# A minibinder against bis(5'-nucleosyl)-tetraphosphatase

The target is bis(5'-nucleosyl)-tetraphosphatase (symmetrical) from a Chloroflexota bacterium.

Target sequence: MSELLKKLNEYLNGLPIQLQDHLHRTAKLGRELSILHEVNEEKVFVSCIAHDIAKKLNNDEILEESIQNKLTISFEEEKSPILMHGPLAAFWLRKKFKCKDQEIIDSVFFHTTGRPYMSQIEKVVFLADKVEPQKVESNPDLLEVLDVCQSDLDLAIFKYLEMKIRQLLNQGVIIHPLAIEARNFYMK

Starting binder sequence: MSVSKAEIEQMTRKEIADLMEAAIDAEDVELTVKILNFEGPKLVEDYIEIYRIAVRKLKSAPETPETREMKKALIASLFGHSANQ

Folding the sequences together gives this model.
Amino acid sequence: MSELLKKLNEYLNGLPIQLQDHLHRTAKLGRELSILHEVNEEKVFVSCIAHDIAKKLNNDEILEESIQNKLTISFEEEKSPILMHGPLAAFWLRKKFKCKDQEIIDSVFFHTTGRPYMSQIEKVVFLADKVEPQKVESNPDLLEVLDVCQSDLDLAIFKYLEMKIRQLLNQGVIIHPLAIEARNFYMK
Amino acid sequence: MSVSKAEIEQMTRKEIADLMEAAIDAEDVELTVKILNFEGPKLVEDYIEIYRIAVRKLKSAPETPETREMKKALIASLFGHSANQ
């Protein structure tokens, strides 16, 4: 286990218990999916543990921290600062946790929206976050996505994004362009 | 090939890995399932290699009723015990 994971585990102890539990459920599913799909399970596990560490902060704090560190903030991210929690967590991985692994950094950075041309690690981290057991329990429609994950990561990503974009449209909330680009890229 | 749970308990990781390869090559569904469920669905570092071997061997194996059943057992073991529900 890397020194990075030791530092992350120490940091996790300071997070709300519900967030800690989500990170652990995500990491467990991510490792399972990575073994099944022959993806680097250590990088997936670490990325899953790290992906939501910025959610300790509220929206105003996320935006303030992002501005102070001169992160690129899109129009959509300014309107909905929670969309920066992936980019901010990725920045913390590099700066605070001294992570030099770009695959881990990218998988955390893009975990909320996905993107075109995701790596295998990015695909597994994205899906594990969306269909971990509590997410499926709360929304049984996600069971189909979880089932597809076992055989076809790309189809699972497309199905999830279809459902998520429809949900966001119905709620009348802003949609990050990367989610749309990812949905179109993984469309068969 | 008849191997008891007690015998598996005495094996090293390399011995279990070799046994897994042999069980899959012989299309021995019962032994494959027994090995997969021995330390169960735990994904401890010591047992992750057994799962990696099973995935690799079964992806390259000829499609037969036995290898299809072993693939189902692998997925059920890896993702937990929902095969019994």

All structures and binding effects here are model predictions, so experiments might show something different.

## Binder helix 4 and the loop before it

The first mutant carries E15Q in binder helix 2 and L43P in the loop before helix 4, where neither original residue has a lasting contact with the target. It scores far below the starting design, and the model cannot place it reliably on the target. Proline restricts the backbone and may distort the entry to helix 4, although its effect is not separated from that of E15Q.

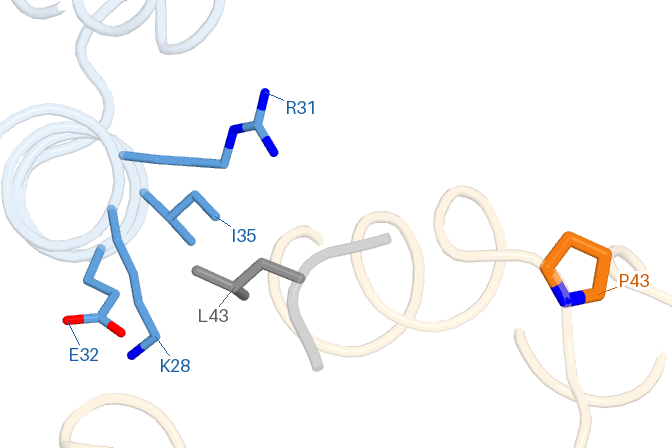
L43P laid onto the earlier design's pose near target Lys28, Arg31, Glu32 and Ile35, with the old side chain gray, the new one orange and target residues blue. Each close-up shows one of several predicted models, with close polar atoms joined by dashes; the text goes by what most predictions agree on, which may be fewer bonds.

The next mutant combines I8L, I48P and E63Q. Binder Ile48, in helix 4, grazes target Arg31, Ile35 and Glu41, while the other two positions make no steady contact. The calculation strongly disfavors the set and finds no dependable binding mode. Proline lacks the backbone NH that a helix needs for hydrogen bonding, which makes I48P the likeliest cause.

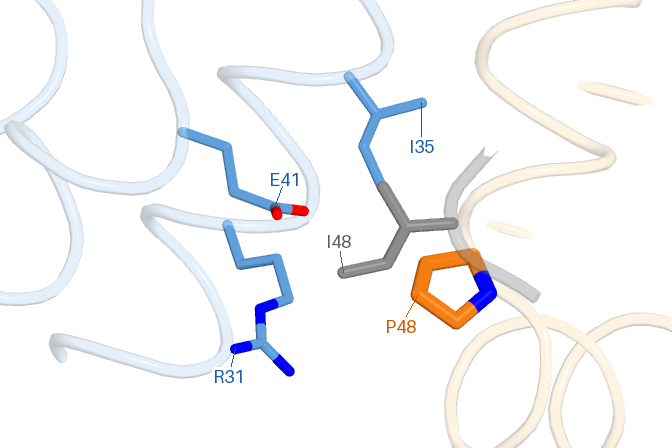
I48P with target Arg31, Ile35 and Glu41.

K34R and I48R change binder Lys34, a helix 3 residue with no regular target partner, and the same lightly touching Ile48. This mutant scores above the starting design and becomes the best design so far, so both substitutions carry forward. Binder Arg34 stays out of contact, while Arg48 lies against target Arg31 and Ile35. The extra packing of its long side chain may outweigh the cost of bringing two positive charges together, but K34R could also contribute.

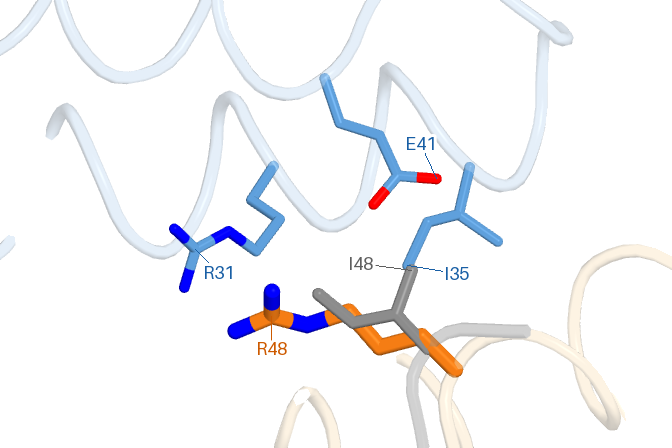
I48R beside target Arg31, Ile35 and Glu41.

Further along helix 4, Y51R replaces a tyrosine that brushes target Ile35, and V55A shortens a valine resting on target Ile35, Leu36 and Glu38. The pair is computed to be highly unfavorable against the best design so far, and the binder's placement becomes uncertain. Removing nonpolar surface while adding a charge probably suits the target's Ile35 and Leu36 poorly.

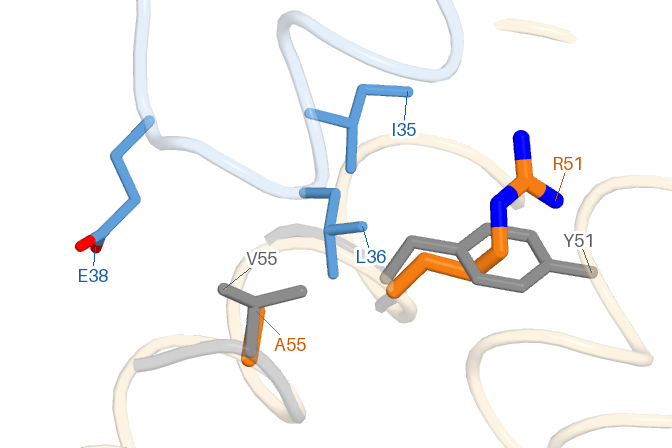
V55A and Y51R laid onto the earlier design's pose, with target Ile35, Leu36 and Glu38.

V55L enlarges that same valine over target Ile35, Leu36 and Glu38, while R34K restores the original lysine at a noncontacting binder position. The mutant scores far below the best design so far, with no trustworthy model of the complex. Since the starting design forms an interface with its Lys34 present, suspicion falls on V55L. Leucine is also hydrophobic, but it is longer and branches differently, so shape may matter here as much as chemistry.

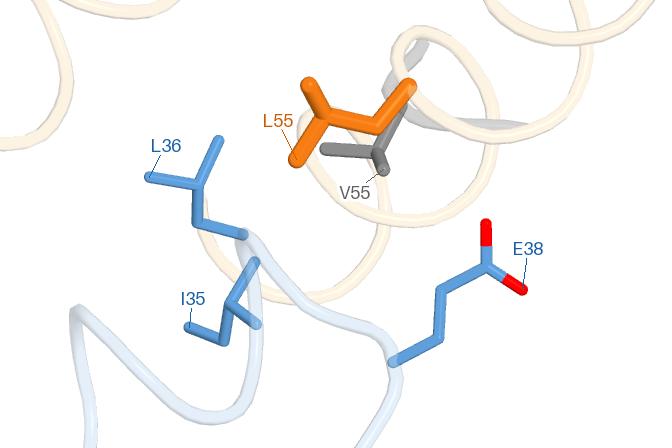
V55L with target Ile35, Leu36 and Glu38.

## Helices 4 and 5 around target Leu36

K59R and L78F alter both helices together. Binder Lys59 forms a salt bridge with target Glu38 and a hydrogen bond to the backbone of target Leu36, while binder Leu78 sits against target Glu32, Ile35 and Leu36. This combination is strongly disfavored by the calculation, which no longer settles on a bound arrangement. Both substitutions keep the chemical class but add bulk, so either may disturb a close fit.

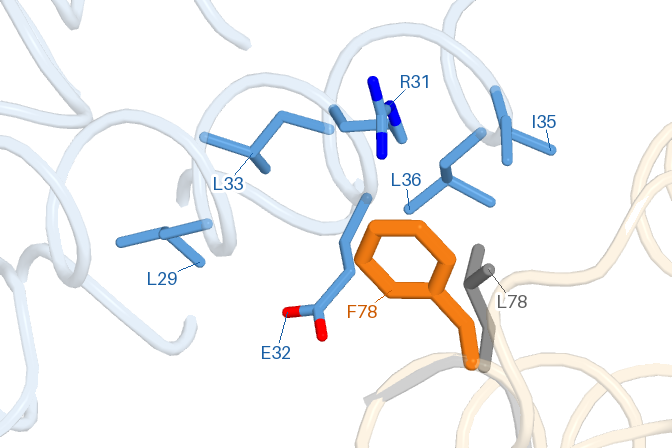
L78F laid onto the earlier design's pose, with target residues including Glu32, Ile35 and Leu36.

R52D reverses the charge of binder Arg52, which pairs with target Glu41, and F79N replaces a helix 5 ring that contacts target Leu29, Glu32, Leu33 and Leu36. Together they are computed to be very unfavorable, and no reliable complex emerges. Aspartate would be expected to repel target Glu41, and a small polar asparagine would cover the leucines poorly. Either could account for the result.

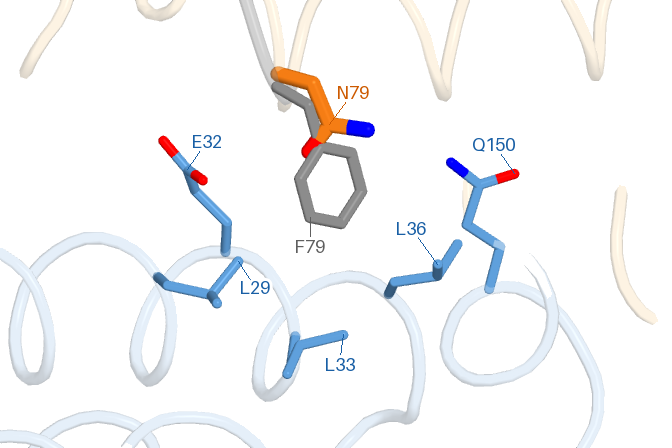
F79N laid onto the earlier design's pose, with target Leu29, Glu32, Leu33, Leu36 and Gln150.

R56K changes a helix 4 arginine that only just reaches target Glu38, and K71F changes a helix 5 lysine with no lasting target contact. The calculation favors this mutant, which becomes the best design so far with both substitutions kept. Binder Lys56 still skims Glu38, Phe71 now leans on target Leu36, and binder Val55 loses its contact with target Ile35. Extra hydrophobic cover for Leu36 is a plausible reason for the gain, though K71F is not tested alone.

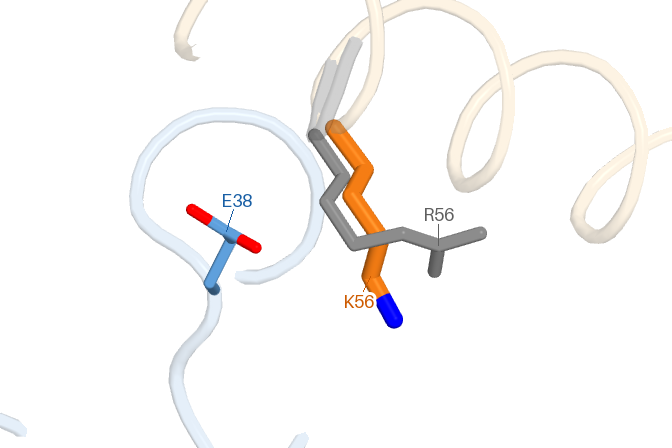
R56K next to target Glu38.

V3A and K14E lie near the binder's N terminus and in helix 2, where neither old residue engages the target. The mutant scores about level with the best design so far and is not kept. The new residues also stay out of contact, and although binder Arg52 gains some packing against target Glu41, it brings no evident benefit.

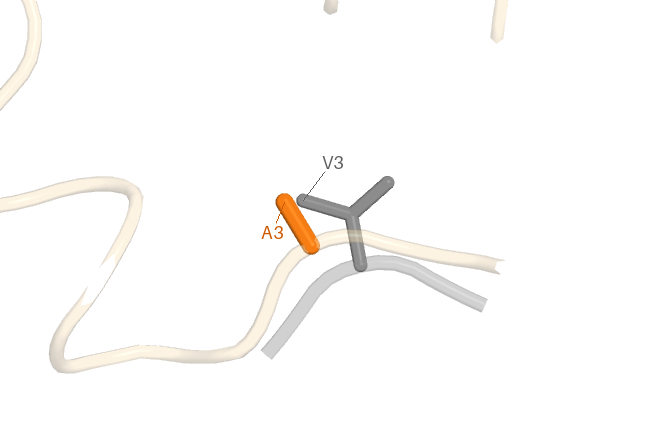
V3A, with no target residue close enough to be drawn.

R48Y and F79W put large aromatic side chains at two contact positions. Binder Arg48 touches target Arg31 and Ile35, and binder Phe79 touches target Leu29, Glu32, Leu33, Leu36 and Gln150. The result scores far below the best design so far. Tyr48 keeps both neighbors, but Trp79 gives up target Leu29 and Glu32 for Leu146, and binder Leu78 loses target Leu36. The larger ring may push helix 5 out of its seat, although a cost from tyrosine is not excluded.

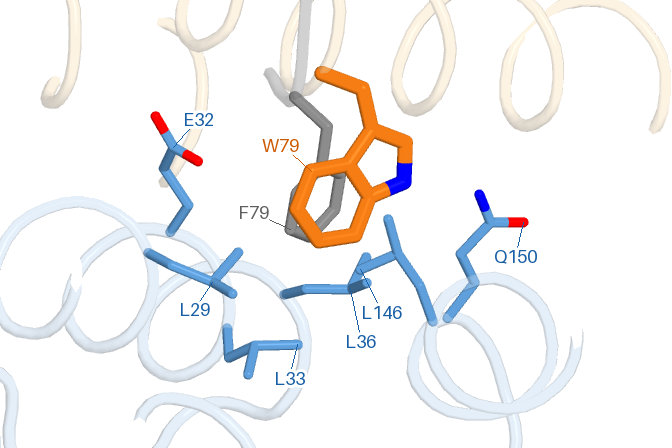
F79W among target Leu29, Glu32, Leu33, Leu36, Leu146 and Gln150.

## The edge near target Gln150 and the binder's outlying surface

R52S, I75N and L78I come together in one mutant. Binder Arg52 is bridged to target Glu41, binder Ile75 rests on target Gln150, and binder Leu78 meets target Glu32, Ile35 and Leu36. The calculation disfavors the trio heavily and cannot position the binder with confidence. A lost charge pair, reduced hydrophobic surface and altered branching could each play a part.

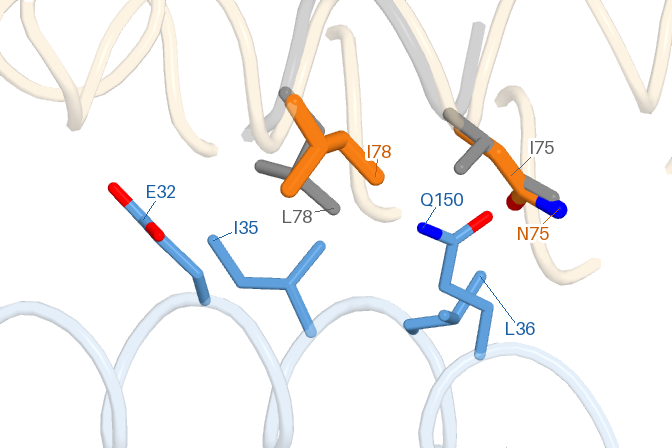
L78I and I75N with target Glu32, Ile35, Leu36 and Gln150.

I75K, paired with V3A at a noncontacting position, puts a lysine where binder Ile75 touches target Gln150. The change is computed to be roughly neutral, and the best design so far stands. Binder Lys75 contacts target Leu36 and Gln150 and forms hydrogen bonds to target Ser151 and the Gln150 backbone. These bonds may only repay the cost of taking water away from a charged group.

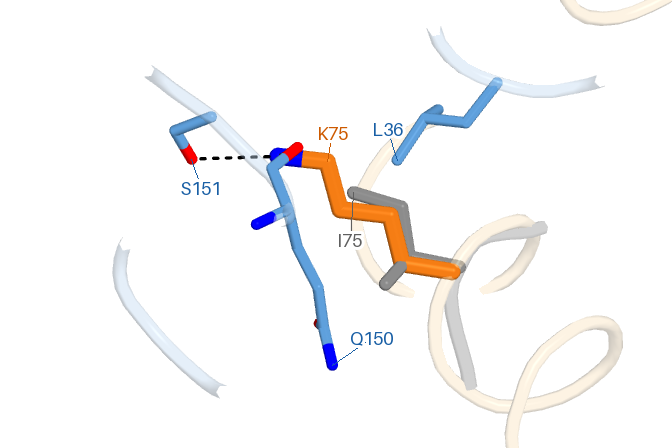
I75K with target Leu36, Gln150 and Ser151.

V3A, K42H and I53V affect two binder loops and helix 4, all at positions without steady target contact. The calculation neither favors nor disfavors them appreciably, and they are not carried forward. None of the new residues engages the target, which probably explains the indifference.

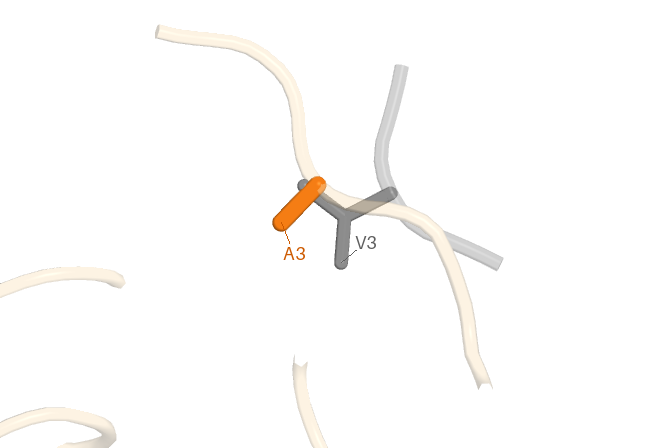
The V3A site, with no target residue near enough to show.

I75K returns with E9G in helix 1 and E27D in a loop. Of the old binder residues, only Ile75 contacts the target, at Gln150. This mutant scores below the best design so far. Lys75 again meets target Leu36 and Gln150 and bonds to the Gln150 backbone, but makes no bond to target Ser151. Because the earlier I75K mutant is neutral, the two noncontacting substitutions are the likelier cause, perhaps through glycine destabilizing helix 1.

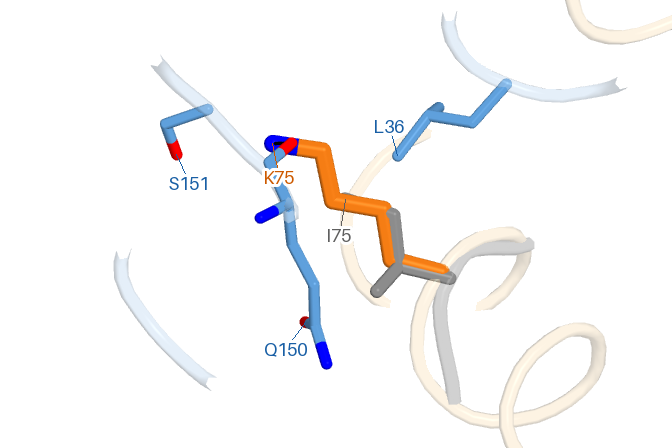
I75K alongside target Leu36, Gln150 and Ser151.

## Around target Arg31, Glu38 and Glu41

K59L removes the binder amine that bonds to target Glu38 and the Leu36 backbone, while F71M replaces the ring lying on target Leu36. The pair is computed to be strongly unfavorable, leaving no convincing bound structure. Leucine can make neither polar interaction, which is a likely explanation, though the flexible methionine may add to the loss.

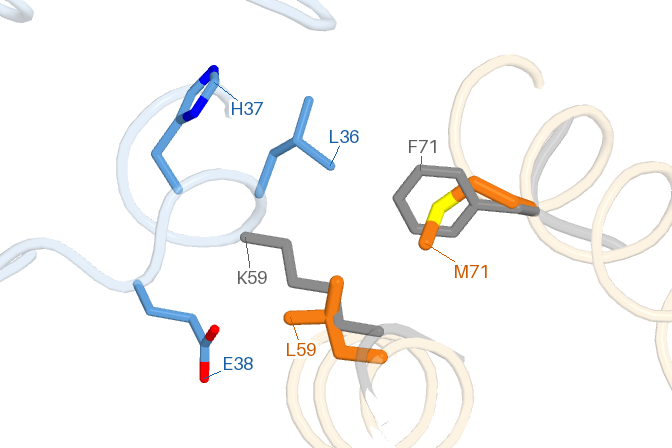
K59L and F71M laid onto the earlier design's pose, with target Leu36, His37 and Glu38.

S60A and E69R sit in binder helices 4 and 5, at positions with no persistent target partner. The mutant scores much the same as the best design so far and is set aside. Neither new residue gains a contact, suggesting that even the interface helices tolerate some change away from their contact positions.

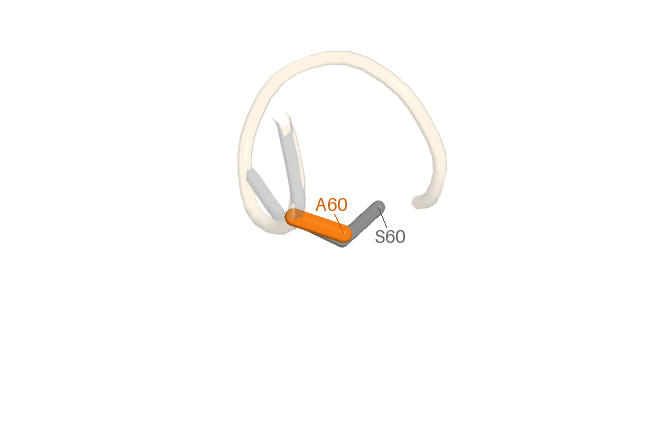
S60A, with no target residue within drawing distance.

R52S, K56E and F79W change the binder's salt bridge to target Glu41, its light touch on target Glu38, and the ring over target Leu29, Glu32, Leu33, Leu36 and Gln150. The calculation disfavors this mutant by a wide margin and gives it no reliable placement. Binder Glu56 may repel target Glu38. R52S and F79W each also appear in another strongly disfavored mutant, but neither is ever tested alone.

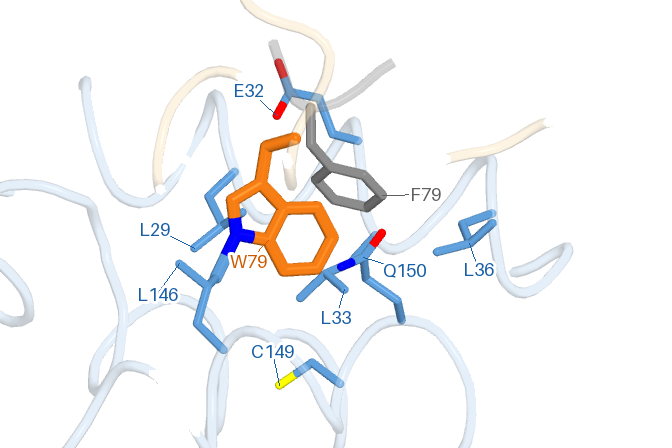
F79W with target residues including Leu29, Leu33, Leu36, Leu146 and Gln150.

K5R and E39I alter noncontacting residues in binder helices 1 and 3, while R48S shortens the arginine lying against target Ile35 and the like-charged Arg31. The mutant scores above the best design so far, and all three substitutions are kept. Binder Ser48 forms a hydrogen bond with target Glu41. Binder Val44 and Glu45 now contact target Arg31, with Glu45 making a salt bridge to it. Serine plausibly relieves repulsion and makes room for this pairing, although binder Arg5 and Ile39, still out of contact, may help indirectly.

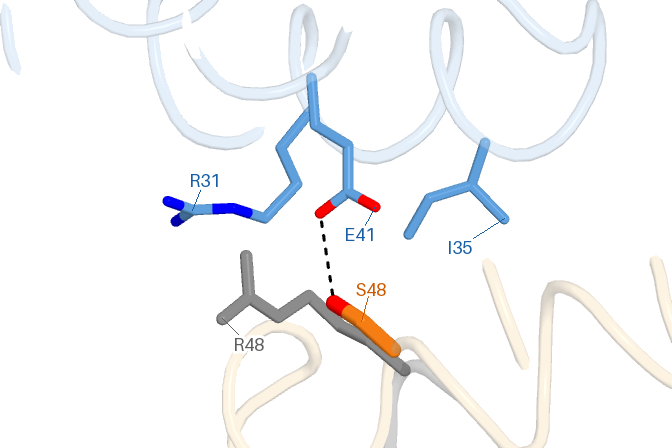
R48S with target Arg31, Ile35 and Glu41.

## The interface as a whole

That mutant is the overall best and scores far above the starting design, with a confidently predicted interface. Relative to the start, it carries K5R, K34R, E39I, I48S, R56K and K71F.

Final binder sequence: MSVSRAEIEQMTRKEIADLMEAAIDAEDVELTVRILNFIGPKLVEDYSEIYRIAVKKLKSAPETPETREMFKALIASLFGHSANQ

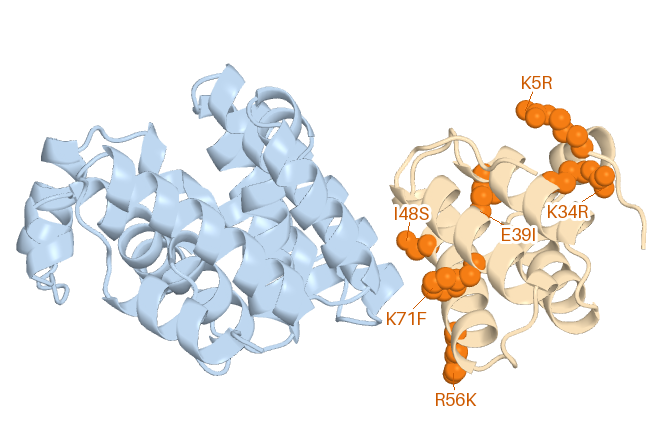
The final complex, with the target pale blue, the binder pale orange and side chains that differ from the start as orange spheres.

The predictions favor a binder that covers target Leu29, Leu33, Ile35 and Leu36 with closely fitted hydrophobic side chains: valine at binder position 55, leucine at 78 and phenylalanine at 79. Binder Ile75 joins them on target Leu36, and lysine appears tolerable there. Binder Phe71 arrives in a favored mutant, but its Leu36 contact is not among those of the final interface.

Around this patch, the predictions favor complementary polar groups. Binder Lys59 holds target Glu38 and the Leu36 backbone, a small serine at binder position 48 bonds to target Glu41, and binder Glu45, flanked by Val44, pairs with target Arg31. Binder Arg52 is not among the final contacts, although every mutant that replaces it is strongly disfavored.

The predictions argue against proline in or just before helix 4, against resizing or reshaping binder residues 55, 78 and 79, against replacing Lys59, and against acidic side chains facing target Glu38 or Glu41. Each of these cautions is inferred from mutants that carry several substitutions at once.